Engineer: The target is an ABM domain-containing protein: MAWVETIVCSSKKGTDARLRRMLKARQEFKRRQDGCIGAWIGRGPGDSDMLLVQSAFESAEDWKSISKEIQSTLDVEDGGIEGLLLGPPLVGIFEIPNDQLQSMKFADQP

The starting nanobody, numbered sequentially like the target, is: DVQLQESGGGLVQAGGSLRLSCAASGSTDDILSMGWWRQAPGKEREFVARIWDGTGIKLADSVKGRFTISIDSAENTLALQMNRLKPEDTAVYYCFAKRGWQYWGQGTQVTVSS

This is the structural model for those sequences.
Amino acid sequence: MAWVETIVCSSKKGTDARLRRMLKARQEFKRRQDGCIGAWIGRGPGDSDMLLVQSAFESAEDWKSISKEIQSTLDVEDGGIEGLLLGPPLVGIFEIPNDQLQSMKFADQP
Amino acid sequence: DVQLQESGGGLVQAGGSLRLSCAASGSTDDILSMGWWRQAPGKEREFVARIWDGTGIKLADSVKGRFTISIDSAENTLALQMNRLKPEDTAVYYCFAKRGWQYWGQGTQVTVSS
């Protein structure tokens, strides 16, 4: 089972570019960590300002430790994303069978 | 599950102070962070403050220098000290805790009169 964190959020007017840069930095940080299977960002179609932020981890402990490290490093450096959001994000963590997660890959990656 | 109960809201004159409390109970061992959002009439909820571990505190720009966030680890109680209150601070204040999911209290009303 993989552990997938899902965040759905929208930016305040005028903060979209900064929010996306900060989220990209977090996803890049996650991808470098042992125990991170992957981390990606989706946008709502068309002119939607909705963002889908998903990260997959090998265990709940990996998710917790990496989340704590982001809070103590990136959030300290840039102030965290909450102030840029139109409202509170929707946040959840889910268990997904590894074979279902692997079936989402379309290209060979290192 | 985490259950959150806010207290300390009320009516205060501009320039005054209030202290909000949020008691957490249930499965509290794995809470990553706690904090406050607020919702003024007719507006979306907005971020106020978040605290995690000893040095991890973030405040919204609109409340920096006026609000202080702290946690009493012995009682699992989050506090928001609000000083130099302004009419624009009038809102329902919601406590949150992040533990995989984000949990919310029912809110406490703060009204700042001019």

Analyst: All structures and outcomes here are computed, not measured.

Engineer: Where does D30L/L32D/S33Y/K98R land relative to the starting design?

Analyst: Below it, in the predictions. Originally, CDR1's Asp30 and CDR3's Lys98 form salt bridges with target Lys64 and Glu5. Binder Leu32 rests against target Trp63 and Lys68, and Ser33 grazes target Gln71. The variant has no reliable modelled placement, and no single edit can be blamed.

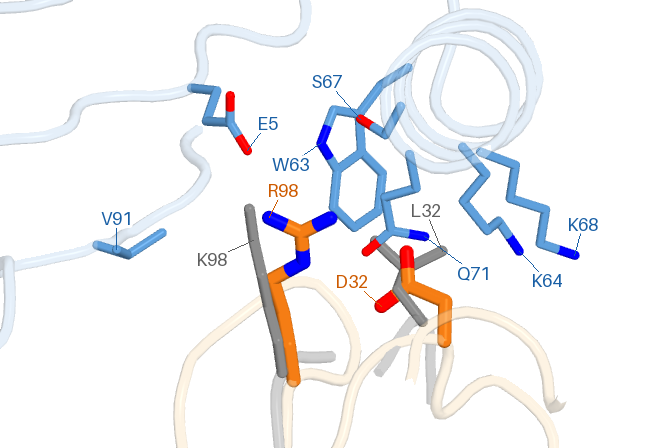
L32D and K98R overlaid on the earlier pose near target Glu5, Trp63 and Lys68, with old side chains gray, new ones orange and target residues blue. In every panel, a dashed line is a polar contact in that particular model; the text goes by what most predictions agree on, which may be fewer bonds.

Engineer: Should I prioritize L32F?

Analyst: No, predicted binding falls sharply. Besides its side-chain contacts, binder Leu32 makes a backbone hydrogen bond to target Gln71. Phenylalanine's position is too uncertain to show what goes wrong.

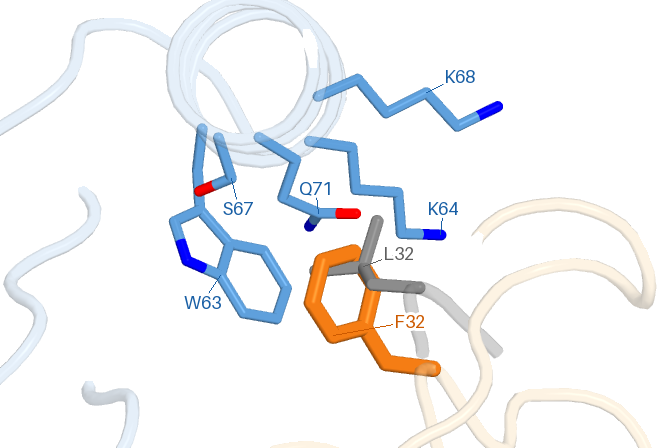
L32F with target Trp63, Lys68 and Gln71.

Engineer: What would you anticipate from D30W/L32N/K58S/W101R?

Analyst: A large predicted decline. These edits replace the binder's salt-bridge partner for target Lys64, its leucine against Trp63, its CDR2 lysine against Gly79, and its CDR3 tryptophan over Val91, Gly92 and Phe94. No dependable pose emerges, and the effects can't be separated.

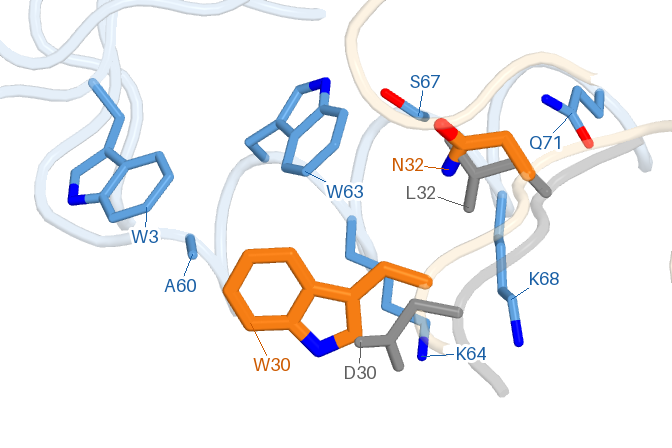
L32N and D30W with target Trp63, Lys64 and Lys68.

Engineer: How does W52L compare with the starting design?

Analyst: It is predicted to be worse. CDR2's Trp52 lies against target Gln71 and Asp75 and hydrogen-bonds to Gln71's backbone. Leucine's side chain cannot hydrogen-bond, but with the variant's placement uncertain, the cause stays open.

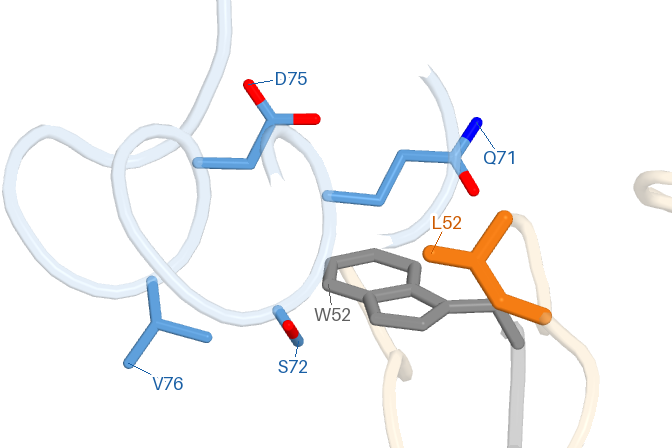
W52L with target Gln71 and Asp75.

Engineer: Is L32V worth prioritizing?

Analyst: No, binding is expected to fall. Valine is shorter and might reach target Trp63 and Lys68 less well, though there is no trustworthy pose to confirm that.

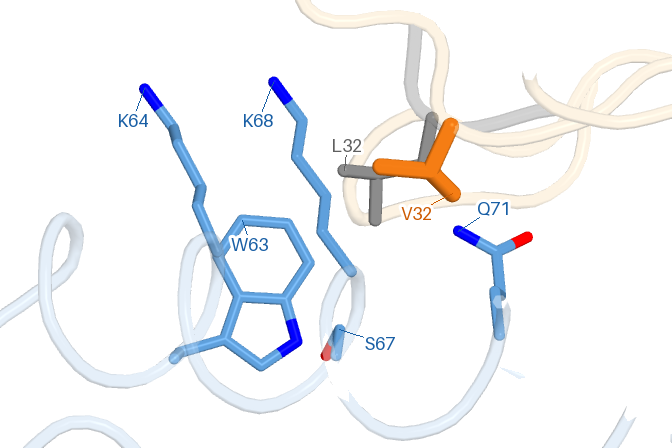
L32V with target Trp63 and Lys68.

Engineer: What would you expect from L32W?

Analyst: A steep decline in predicted binding, again without a settled pose to explain it. In this starting design, leucine suits the target helix around Trp63 better than valine, phenylalanine or tryptophan.

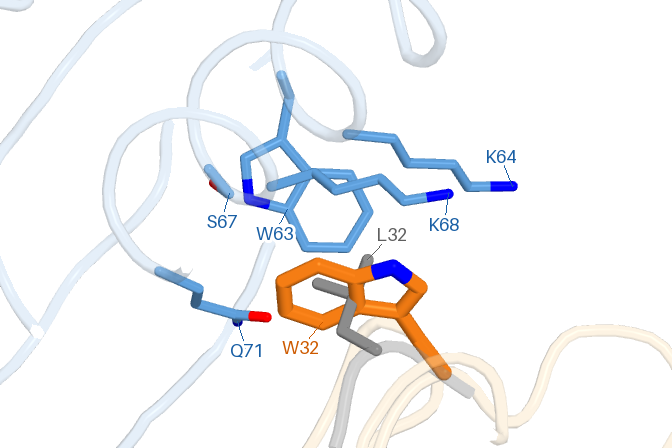
L32W with target Trp63, Lys64 and Lys68.

Engineer: Where does G100Y land?

Analyst: Above the starting design in the predictions, so it becomes the best design so far. CDR3's Gly100 only brushes the target. Tyrosine settles against target Trp63 and Ile93, and its backbone hydrogen-bonds to that of Ile93, in a strand. Covering this hydrophobic patch probably outweighs binder Trp101's lost contact with target Val91.

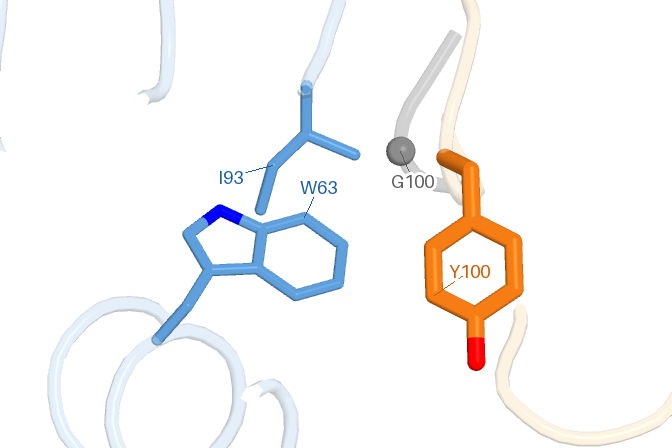
G100Y with target Trp63 and Ile93.

Engineer: Should I prioritize adding R50Y?

Analyst: No, predicted binding falls. CDR2's Arg50 forms salt bridges with target Asp75 and Glu82 and hydrogen-bonds to Gln71. Tyrosine merely leans on Glu82, and binder Leu32 also loses its hydrogen bond to Gln71. This acidic patch appears to need a positive partner.

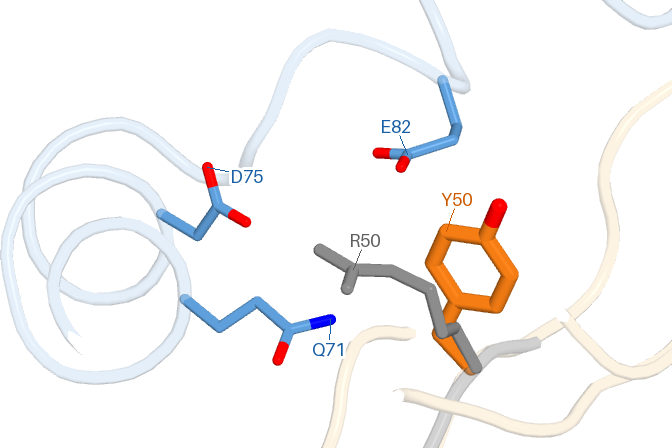
R50Y with target Gln71, Asp75 and Glu82.

Engineer: What would you anticipate from S33N?

Analyst: Essentially no predicted change, so it isn't kept. Where serine grazes target Gln71, asparagine hydrogen-bonds to it, and binder Leu32 gains contact with target Ser67. The new bond may simply replace one to water.

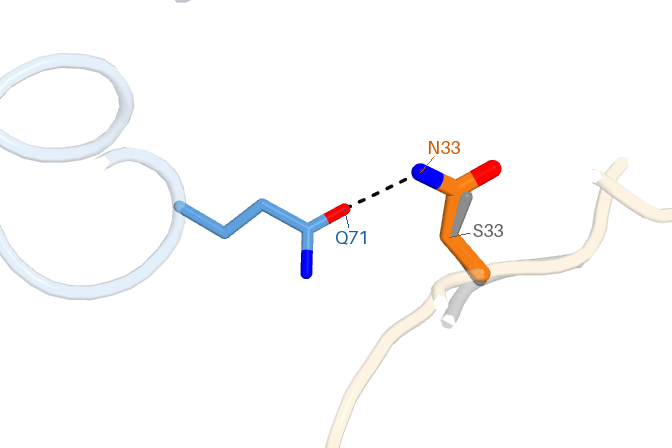
S33N with target Gln71.

Engineer: Where does K58V land relative to the best design so far?

Analyst: Far above it in the predictions, and it is carried forward with G100Y. Binder Lys58 touches target Gly79 without forming a salt bridge, while valine nestles against both Gly79 and Asp75. Binder Trp52 and Tyr100 gain contacts with target Ser72 and Trp3 respectively, though Arg50 lies less closely against target Glu82. A compact hydrophobic side chain seems to seat better where this target helix meets a loop.

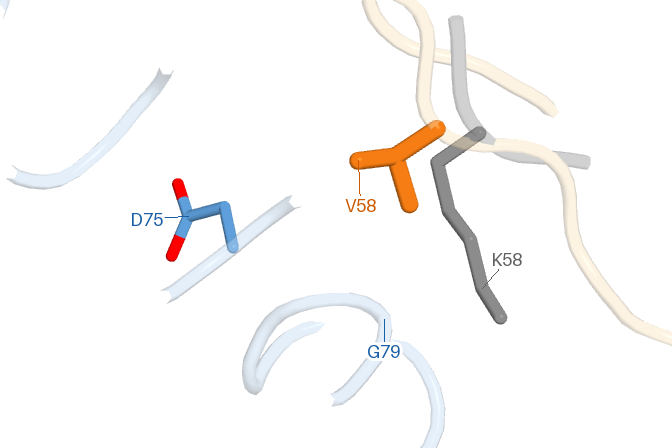
K58V with target Asp75 and Gly79.

Engineer: Does W52N deserve priority?

Analyst: Not particularly. Predicted binding is unchanged, so tryptophan stays. It now lies against target Gln71, Ser72 and Val76. Asparagine keeps touching Gln71 and hydrogen-bonds to it and Ser72, while binder Thr55 also bonds to Ser72. These polar contacts plausibly compensate for the lost ring.

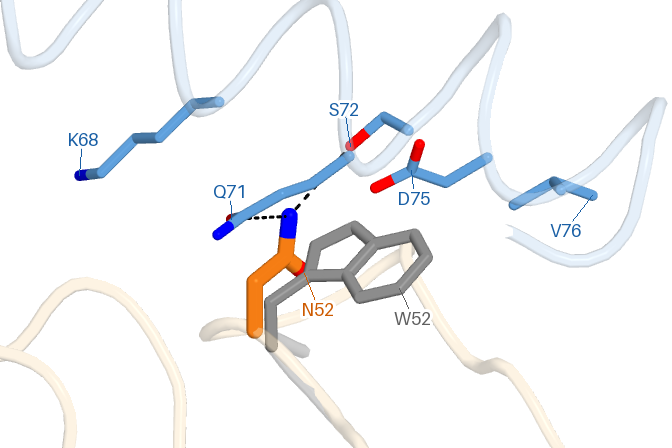
W52N with target Gln71, Ser72 and Val76.

Engineer: What would you expect from D30N/R50D/K98N/R99K?

Analyst: A large predicted decline. Binder Asn30 has a hydrogen bond to target Lys64 in place of a salt bridge. Asp50 gives up both of arginine's salt bridges and puts negative charge beside target Glu82. Asn98 loses target Glu5, while position 99 still only skims Trp63. Binder Asp53 gains a salt bridge to target Lys68, but poorer charge matching overall probably dominates, with no one edit isolated.

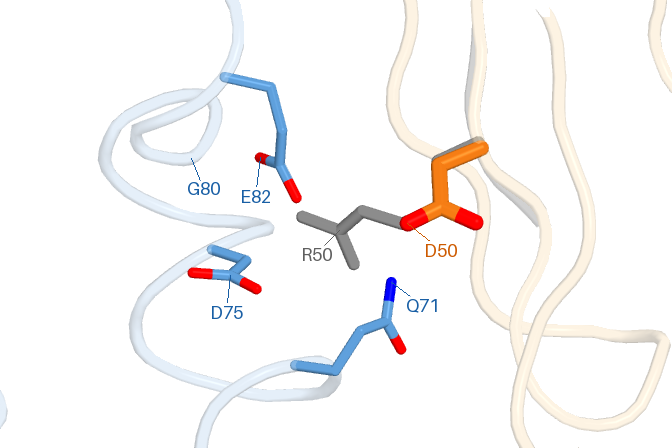
R50D with target Asp75 and Glu82.

Engineer: Where does S33G land?

Analyst: Below the best design so far, as modelled. Serine's light touch on target Gln71 disappears and other contacts shift. Binder Leu32, Trp52 and Val58 lose target Lys68, Ser72 and Gly79 respectively, despite gains that include the Asp53 salt bridge. Glycine may make CDR1 too flexible.

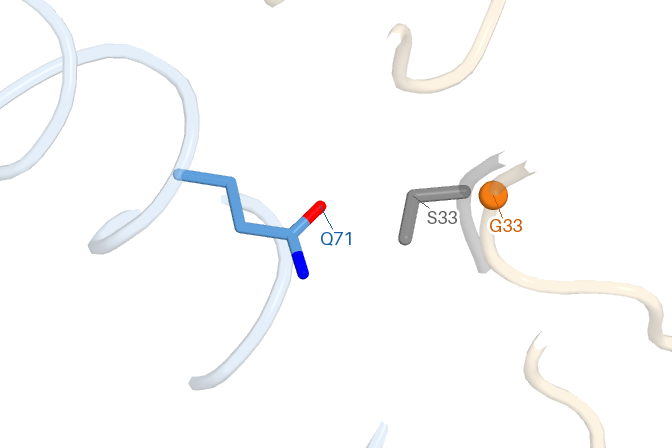
S33G with target Gln71.

Engineer: Should I prioritize L32Y?

Analyst: There's no particular reason to, as predicted binding holds level, and leucine stays. Tyrosine keeps target Trp63 but trades Lys64 and Lys68 for Ile93. Binder Asp30 loses its salt bridge, while Asp53 pairs with both target lysines, perhaps balancing the loss. So an aromatic ring can be accommodated here, at least alongside G100Y/K58V.

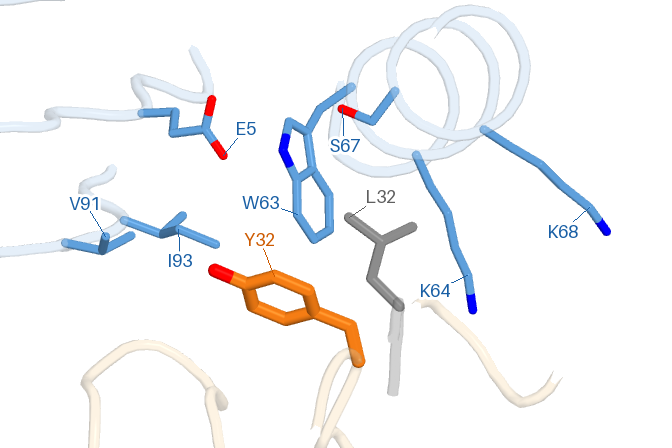
L32Y with target Trp63, Lys64, Lys68 and Ile93.

Engineer: What would you anticipate from W52Y?

Analyst: Essentially no change in predicted binding, and it isn't adopted. Tyrosine keeps target Gln71 and swaps Ser72 and Val76 for Lys68, apparently an even exchange along the helix.

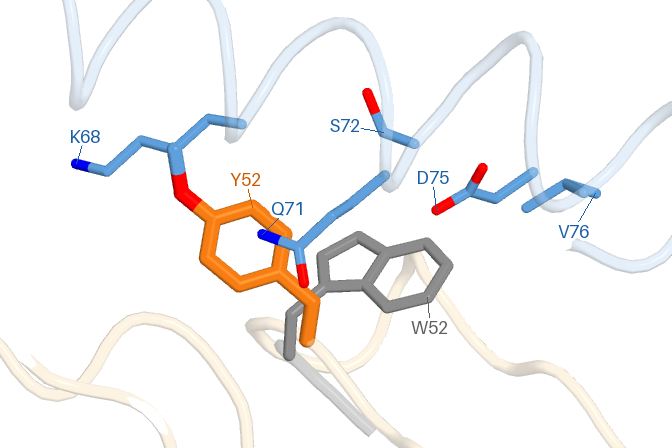
W52Y with target Lys68, Gln71, Ser72 and Val76.

Engineer: Where does R50I/W52Y/K98G/Y100L land?

Analyst: Far below the best design so far in the predictions, with no credible pose. It removes the charges facing target Asp75, Glu82 and Glu5, and the ring against Trp3, Trp63 and Ile93. W52Y alone is neutral, so suspicion falls on the other edits, individually or together.

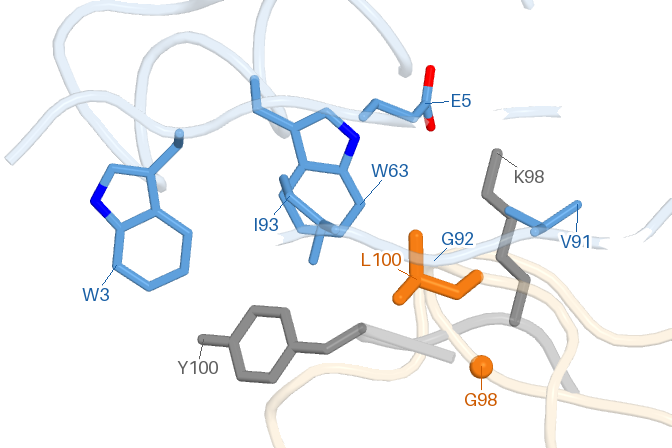
Y100L and K98G overlaid on the earlier pose near target Trp3, Glu5, Trp63 and Ile93.

Engineer: Should I prioritize I31L/S33N/G56A/Q102N?

Analyst: Yes, predicted binding rises, and these edits are kept. Binder positions 31 and 56 previously make no steady contact, but Leu31 now brushes target Lys68 and Ala56 rests on Ser72. Asn33 lies against target Gln71 and hydrogen-bonds to it, while position 102 stays marginal near Val91. Binder Arg50 sits closer against its acidic partners, although Trp52 loses target Gln71 and Ser72, and Tyr100 loses Trp3. S33N alone is neutral on an earlier design, and no single edit can take the credit.

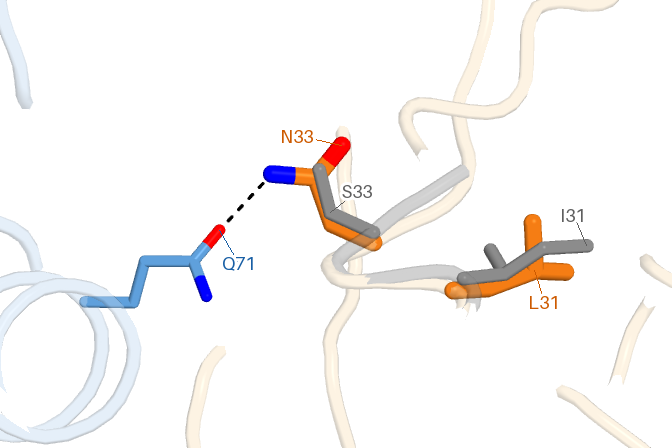
S33N and I31L with target Gln71.

Engineer: Which design is best overall?

Analyst: The one carrying I31L/S33N/G56A/K58V/G100Y/Q102N, predicted to bind far better than the start, with a confidently modelled interface: DVQLQESGGGLVQAGGSLRLSCAASGSTDDLLNMGWWRQAPGKEREFVARIWDGTAIVLADSVKGRFTISIDSAENTLALQMNRLKPEDTAVYYCFAKRYWNYWGQGTQVTVSS

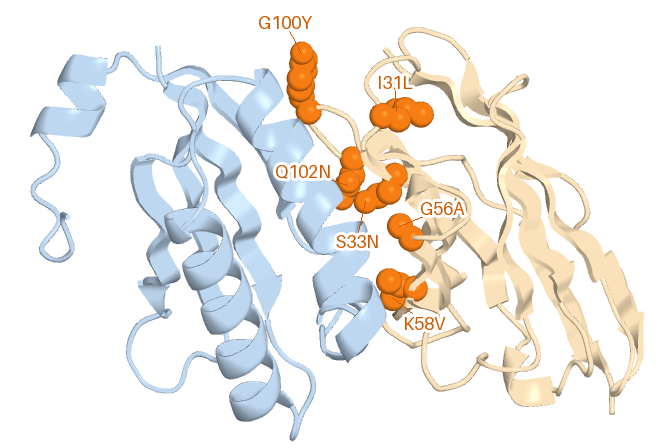
The final complex, with the target pale blue, the binder pale orange and changed side chains as orange spheres.

Engineer: What does this target want from a binder?

Analyst: The predictions favor hydrophobic contact combined with matched charges. The clearest gains come from tyrosine at binder position 100, against target Trp63 and Ile93, and valine at 58, against Asp75 and Gly79. Binder Arg50 suits the acidic pair Asp75 and Glu82. Binder Asp30 and Lys98 complement target Lys64 and Glu5, though neither is tested alone. Framework Trp37, Glu44, Arg45, Phe47 and Trp104 cover the target's stretch from Glu82 to Pro89 and are never varied.

Along the target's helix, leucine is the safest choice at binder position 32, with tyrosine level in one background. Position 52 accepts tryptophan, tyrosine or asparagine, and the best design adds Asn33 against target Gln71 and Ala56 against Ser72. The predictions argue against removing Arg50's charge, stripping several salt bridges at once, glycine at 33 and, at least in the starting design, leucine at 52 or valine, phenylalanine or tryptophan at 32.